# A nanobody against a PilZ domain-containing protein

The starting design was a 122-residue nanobody (VHH) that lay with all three CDR loops against its target, a PilZ domain-containing protein from Planctomycetia. All structures described here were predicted, and the binding outcomes were computed from them rather than measured.

Target sequence: MLESDYLARFRQLTRSVSWGIELPSSWKNYFQEKGPSPSYPGDGRMHPRIRLRTHGVVFFDNPLPSVPRSSRPMGVYTKDFSRQGCGFLINEQLFPEEEIRLVLPSFWTRLTVVRARRITSHCYEIGATLNQRFDPEERAFQPCAVHGPSSLPSSAASTASV

Starting design: QVQLQESGGGLVQAGDSLRLSCTTSGSLLSGNGRGWFRQAPGEEREFGASILVFDNTYYADSVKGRFTISRDNAKNTVYLQMNSLKAEDTAVYYCAADELGFEISEEDYEYWGQGTQVTVSS

This is the structural model for those sequences.
Amino acid sequence: MLESDYLARFRQLTRSVSWGIELPSSWKNYFQEKGPSPSYPGDGRMHPRIRLRTHGVVFFDNPLPSVPRSSRPMGVYTKDFSRQGCGFLINEQLFPEEEIRLVLPSFWTRLTVVRARRITSHCYEIGATLNQRFDPEERAFQPCAVHGPSSLPSSAASTASV
Amino acid sequence: QVQLQESGGGLVQAGDSLRLSCTTSGSLLSGNGRGWFRQAPGEEREFGASILVFDNTYYADSVKGRFTISRDNAKNTVYLQMNSLKAEDTAVYYCAADELGFEISEEDYEYWGQGTQVTVSS
């Protein structure tokens, strides 16, 4: 997949997802903020994170069994990155150990949530471990597999005679 | 194999402008990290400027407002526009690349050019 095709596909995706992220009114020019971010205690960082602000999209490929998740993707605002992890903002609480796919304008990643903090009623700050980074490819946009009750064998629907 | 080639160095007068270029060849994607570092005689190499993922740019305090990093992905080329040059800017300028695009520290850049000399006379 060419980088230009991937970016066009990403922009199309951003127009089809829900956002609803409400930043604090005191956070002016969020997308222009630059420089190193502070380390968080206990996150295991070997390298400081750098503020890298853009729009992204999260897919919930592997939801936790006790946490209902829609198969639909959601918009996010990235916060910062390092070799080991990233931070982002989302309008939904996430929980430690959730595994998610984060799609960005020039690459995509698999993450494990480490922490979440509520910033406003419609903004949660998420810290995550960067498990793997991928170059532009069609797989980045693959819809989530169906999970939970709708993914059960269709024994009640397709095999009702048994 | 990735190779970086700097060009555009030379001798200029204080207050002049100069534009450095760095062309990348090989399998490295154009959207990843690129940086300019510099080393004055008898000093350690220091960070100058970087352009990271999402075209986020970073500058050392000593060059902020005078230097501008940019890139042309179609040409696999990164540029450093250096304005209002000072004698303190005299150094060998190195282009560097980072496959992840998240780092500004010298130790995290995997690929390096040979360097180009910039000399600013007062």

Residues are numbered sequentially along each chain, without an antibody numbering scheme. The binder's L52, V53 and F54 (CDR2) and F102 (CDR3) covered a largely hydrophobic patch that included the target's L52, F81, L104, F107 and L130. Nearby, the binder's N56, T57 and Y58 met the target loops bearing K34 and L52. The binder's L100, E103 and D108 gathered around target R83, while in CDR1, L29 touched target D135 and S30 hydrogen-bonded to target E3.

Each design was made from, and compared with, the best one so far, called the incumbent.

## E110D

What E110D did, according to the prediction, was reduce binding. The binder's E110, in CDR3, had no steady contact with the target, yet with the shorter aspartate the complex could no longer be modelled reliably. The contacts did not explain this result, and the starting design remained the incumbent.

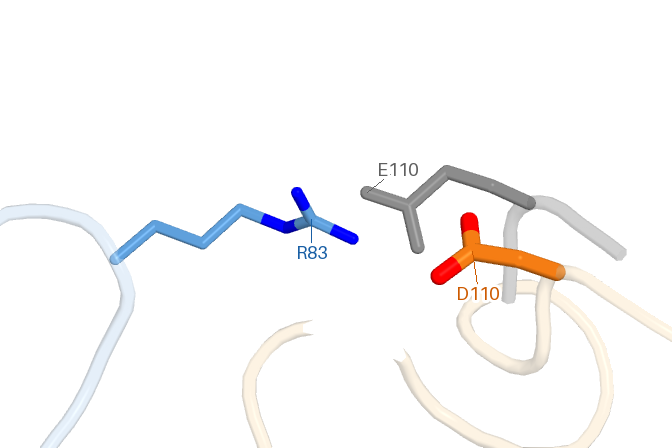
E110D near target R83, with the old side chain in gray, the new one in orange and the target's residues in blue. Each close-up shows one of several predicted models, with close polar atoms joined by dashes; the description keeps to bonds found in a majority of the models.

## V53L and E103Q

Relative to the incumbent, V53L with E103Q was predicted to strongly disfavor complex formation. The binder's V53 had rested against target L52 and F107, and its E103 had hydrogen-bonded to the backbone of target R83. The new design had no dependable placement on the target. Leucine may have crowded a space suited to valine, or glutamine may have given up a useful negative charge near the arginine, but the effects could not be separated. Neither change was kept.

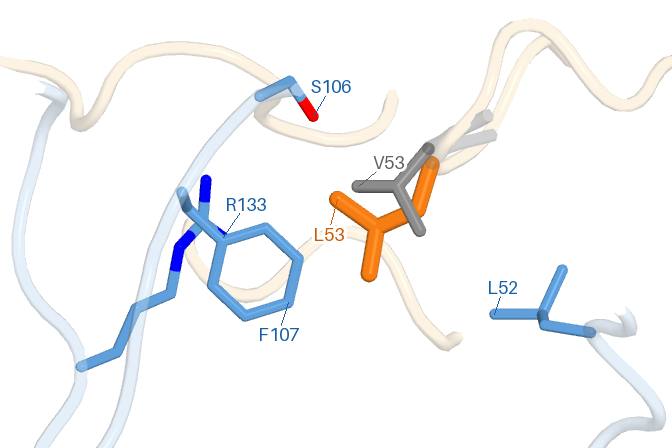
V53L with target L52, S106, F107 and R133.

## F102R

Adding F102R to the binder was expected to make binding much weaker. The ring of F102 had reached from CDR3 to target L52, F81, S82, F107 and L130, and with arginine the binder's position became uncertain. A charged group that needs water or polar partners was probably a poor replacement in so hydrophobic a site. F102 was retained.

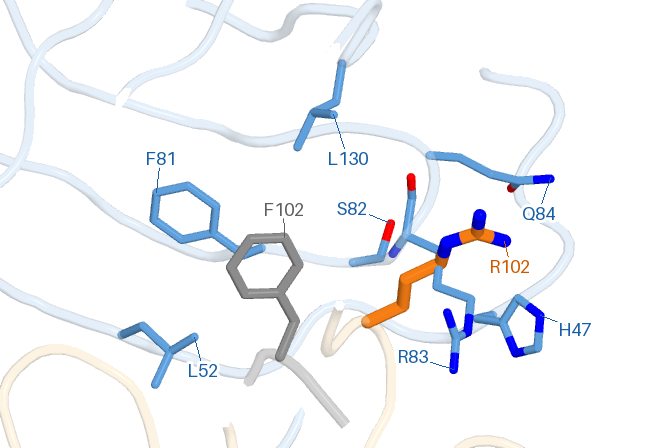
F102R laid onto the earlier design's pose, with target residues including L52, F81, S82, R83 and L130.

## D108T

As a variant of the incumbent, D108T was predicted to bind about equally well. The binder's D108, in CDR3, had formed a salt bridge with target R83 and a hydrogen bond to target H47. Threonine kept only a backbone hydrogen bond to R83. The acid therefore appeared dispensable in this design, perhaps because exposed polar contacts gain little over contacts with water. With no clear advantage, the change was not adopted.

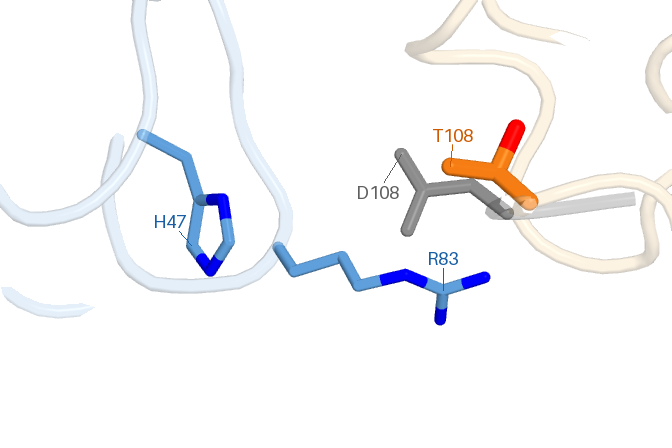
D108T with target H47 and R83.

## L29R and L100M

The paired changes L29R and L100M seemed to help predicted binding. In CDR1, L29 had simply touched target D135, whereas R29 formed a salt bridge with it and also lay against target R133, despite their like charges. In CDR3, M100 preserved the leucine's contact with target R83 and added a backbone hydrogen bond to R133.

The binder's S30 and G31 also gained backbone hydrogen bonds to R133, and S30 met target P136, while the binder's Y58 lost its contacts with target I50 and R51. A firmer hold around target R133 and D135 plausibly outweighed that loss, although neither change could be credited alone. This design became the incumbent.

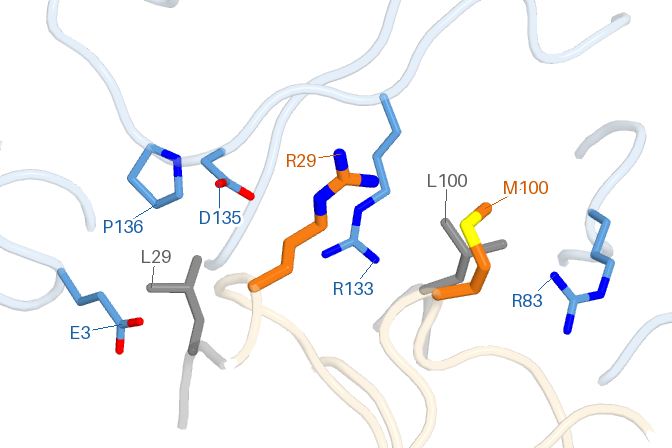
L29R and L100M with target E3, R83, R133, D135 and P136.

## E106P

What E106P did in the model was boost binding. Neither glutamate nor proline at this CDR3 position made a steady contact with the target, so the contacts offered no explanation. Proline restricts the backbone and may have held the loop in a favorable shape. The change was carried forward, joining R29 and M100 in the incumbent.

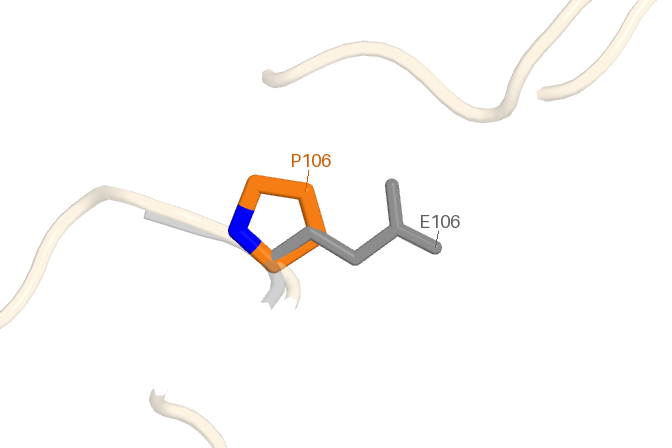
E106P, with no target residue close enough to be drawn.

## D108E

Relative to the incumbent, D108E appeared to disfavor the predicted complex. Glutamate kept the salt bridge to target R83 and made a backbone hydrogen bond to it, but no longer nestled against it as aspartate had. Elsewhere, the binder's Y58 shifted from target P36 toward I50 and R51, and its M100 lost a packing contact with target R133. Since the short, neutral threonine had been tolerated earlier, length may have mattered more than charge here. D108 stayed.

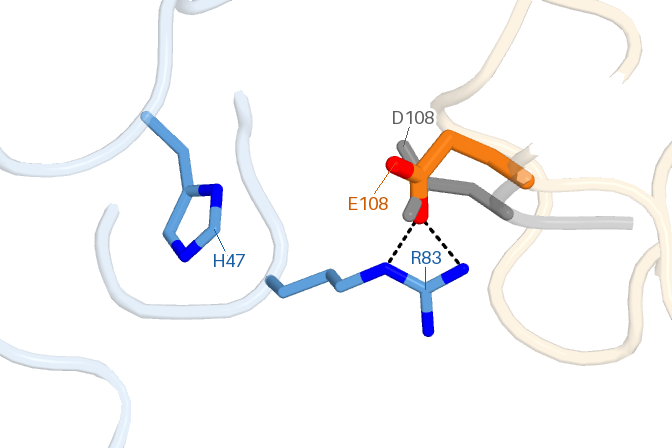
D108E with target H47 and R83.

## E103D

Adding E103D was predicted to make binding weaker. The binder's E103 by now formed a salt bridge with target R83, and aspartate kept that bridge while also lying against the arginine. The binder's E110 gained a bridge to R83 as well, and its Y58 and F102 picked up target I50 and L52, respectively. These added contacts did not account for the decline, though the shorter acid may have reached its partner only at some cost to the loop's shape. The change was dropped.

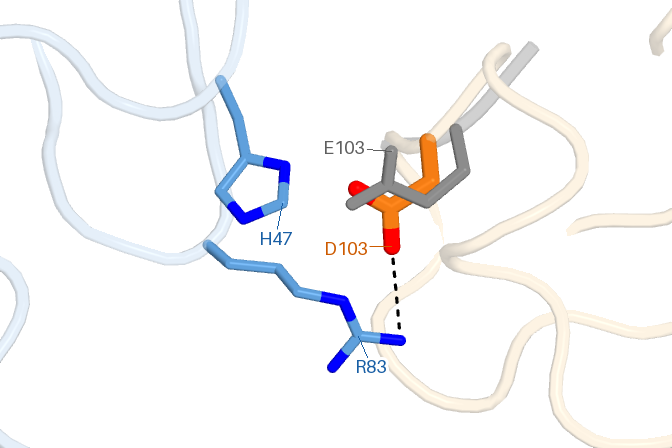
E103D with target H47 and R83.

## N56S

As a variant of the incumbent, N56S was a weaker binder in the prediction. The binder's N56, in CDR2, had fitted against target K34 and L52, whereas serine only grazed target R51 and L52. The binder's Y58 again traded target P36 for I50, and new hydrogen bonds from S30 and Y58 did not compensate. Serine was probably too small to fill the space, and N56 was retained.

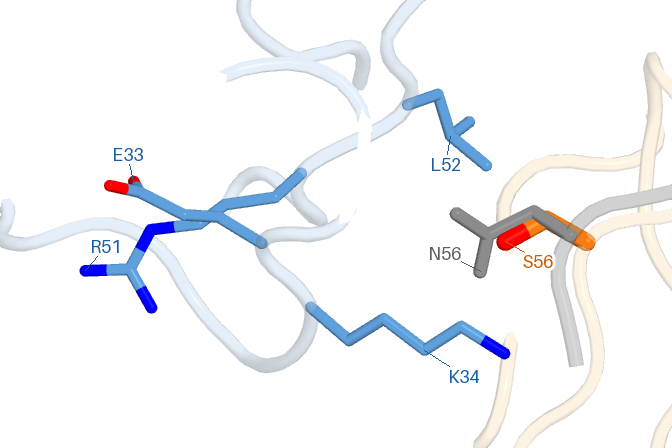
N56S with target E33, K34, R51 and L52.

## F54A

The F54A change seemed to hurt predicted binding severely. The binder's F54 had projected from CDR2 among target L52, T54, F81, L104, P105 and F107. With only a methyl group in its place, no convincing binding arrangement emerged. The ring most likely served as a hydrophobic anchor, and the incumbent kept it.

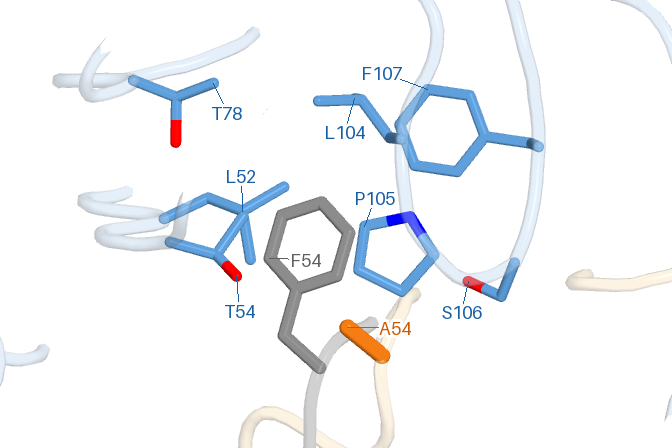
F54A with target residues including L52, T54, L104, P105 and F107.

## N56L

What N56L did was sharply reduce predicted binding. The asparagine's contacts with target K34 and L52 gave way to a complex that could not be modelled with confidence. Leucine is similar in size but cannot hydrogen-bond through its side chain. Taken with N56S, this suggested that the position needed both the size and the polarity of asparagine. The change was rejected.

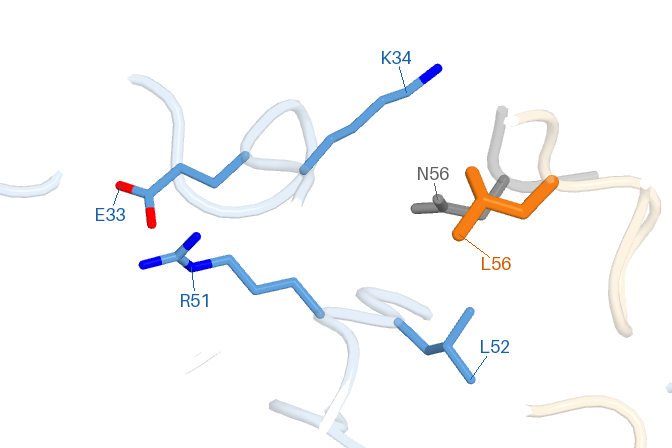
N56L with target E33, K34, R51 and L52.

## R29G

Relative to the incumbent, R29G was computed to disfavor complex formation by a wide margin. Glycine gave up the salt bridge to target D135 and the contact with target R133, and merely brushed target E3. The binder's S30 lost its hold on R133 and P136 and gained a backbone hydrogen bond to E3. R29 thus appeared to secure CDR1, although glycine's flexibility may have added to the loss. The arginine was kept.

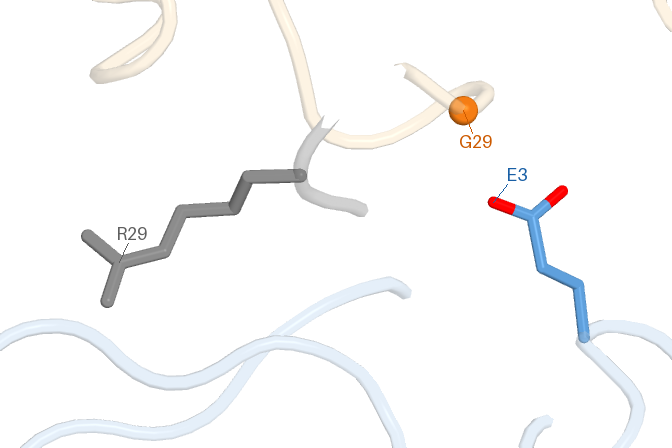
R29G near target E3, with the old binder laid onto the new pose.

## L52R and F54H

Adding L52R and F54H together was expected to make binding far weaker. The binder's L52 had leaned on the target's own L52, and its F54 had filled the adjoining hydrophobic site. The new design found no reliable position on the target. Both changes brought polar groups to a nonpolar surface, a likely cause, but the blame could not be divided between them. Both were discarded.

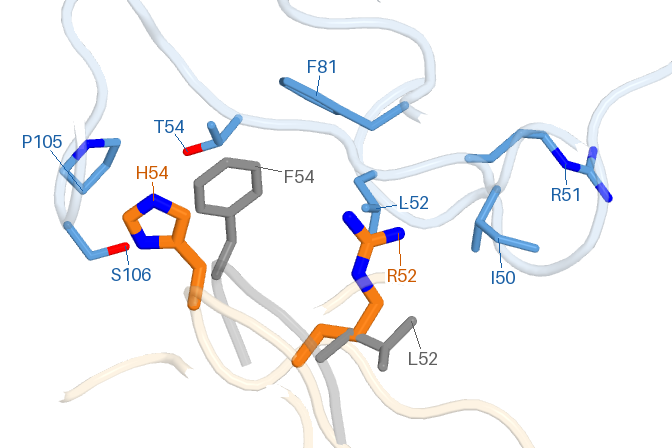
L52R and F54H laid onto the earlier design's pose, with target residues including I50, L52, T54, F81 and P105.

## S105R

As a variant of the incumbent, S105R was predicted to be a stronger binder. The binder's S105, in CDR3, had made no lasting contact with the target. Arginine hydrogen-bonded to the backbone of target M46 and lay along target P48. Its length and guanidinium group apparently let it engage a stretch of loop that serine could not reach. This design became the incumbent.

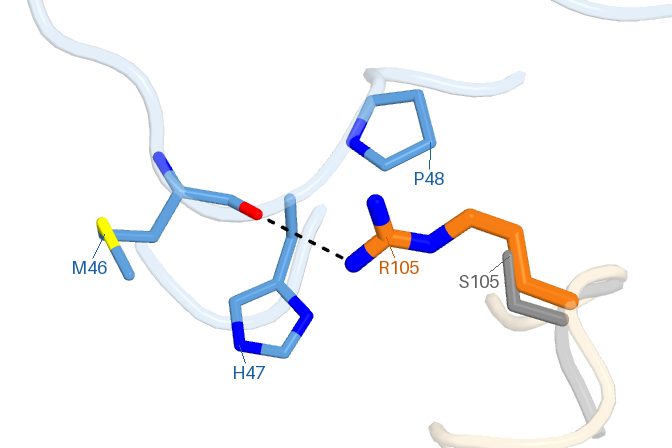
S105R with target M46, H47 and P48.

## R105K

The R105K change seemed to hurt greatly in the prediction. Lysine lost the hydrogen bond to target M46 and only skimmed P48, while the binder's Y58 and I104 both came away from target P36. Because the charge was unchanged, the benefit of arginine probably lay in its reach and its flat, hydrogen-bonding end group. R105 was retained.

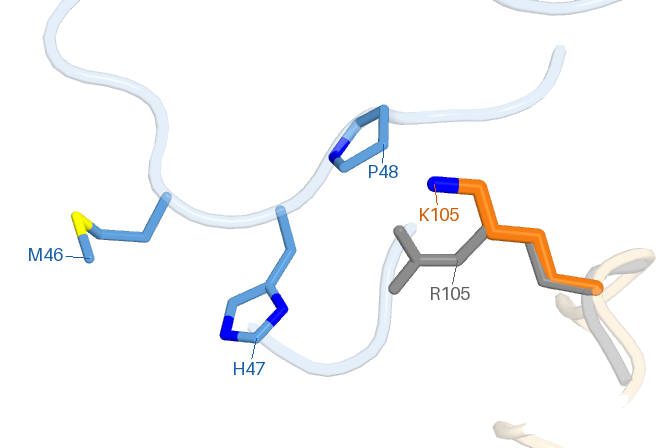
R105K with target M46, H47 and P48.

## S30R

What S30R did, as modelled, was reduce binding. The binder's S30 had hydrogen-bonded to target E3 and fitted against both E3 and P136. Arginine formed a salt bridge with E3 and kept the backbone hydrogen bond to target R133, but lost P136. Farther away, the binder's Y58 lost target K34, and its D108 lost a backbone hydrogen bond to target R83. The bulkier side chain may have displaced the binder enough to outweigh the new bridge, and the change was not kept.

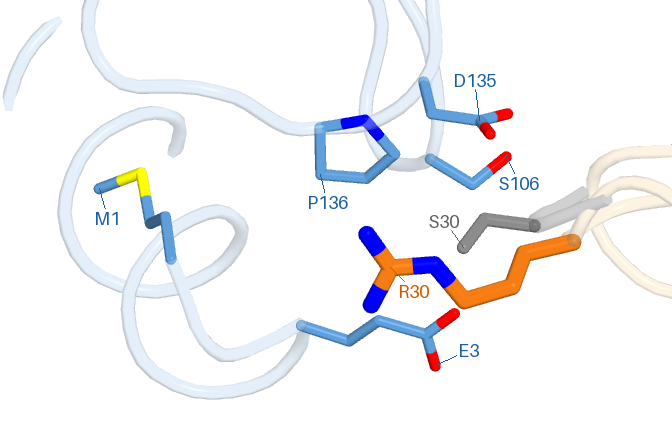
S30R with target residues including E3, D135 and P136.

## The final design

The best design overall carried L29R, L100M, S105R and E106P. It was predicted to bind far better than the starting design, and its interface was modelled with confidence.

Final design: QVQLQESGGGLVQAGDSLRLSCTTSGSLRSGNGRGWFRQAPGEEREFGASILVFDNTYYADSVKGRFTISRDNAKNTVYLQMNSLKAEDTAVYYCAADEMGFEIRPEDYEYWGQGTQVTVSS

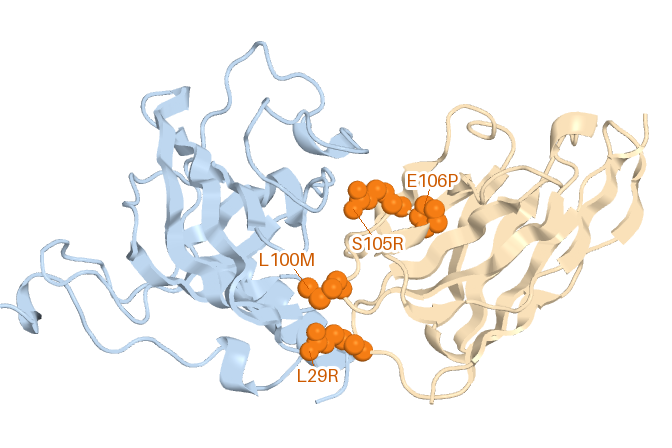
The whole final complex, with the target in pale blue, the binder in pale orange and the side chains that differ from the start as orange spheres.

## What this target wants from a binder

The predictions favored a hydrophobic center, with phenylalanines at binder positions 54 and 102 covering the patch around target F81 and F107. The binder's L52 and V53 flanked this center, although they were changed only in pairs with other positions. Beside it, asparagine at binder position 56 was preferred to both a smaller and a nonpolar residue.

At the rim, the predictions favored arginine at binder position 29, facing target D135, and at 105, reaching target M46 and P48. Methionine at 100, introduced together with R29, spanned target R83 and R133. The small serine suited binder position 30, glutamate was preferred to aspartate at 103 beside target R83, and 108 accepted a short aspartate or threonine. Away from direct contact, proline at 106 was favored, as was glutamate over aspartate at 110.

The changes to avoid, on these predictions, were those that hollowed out the hydrophobic center or put charge into it. Swaps that preserved charge but altered length also fared poorly, at binder positions 103, 105, 108 and 110, and an added salt bridge was no guarantee of better predicted binding.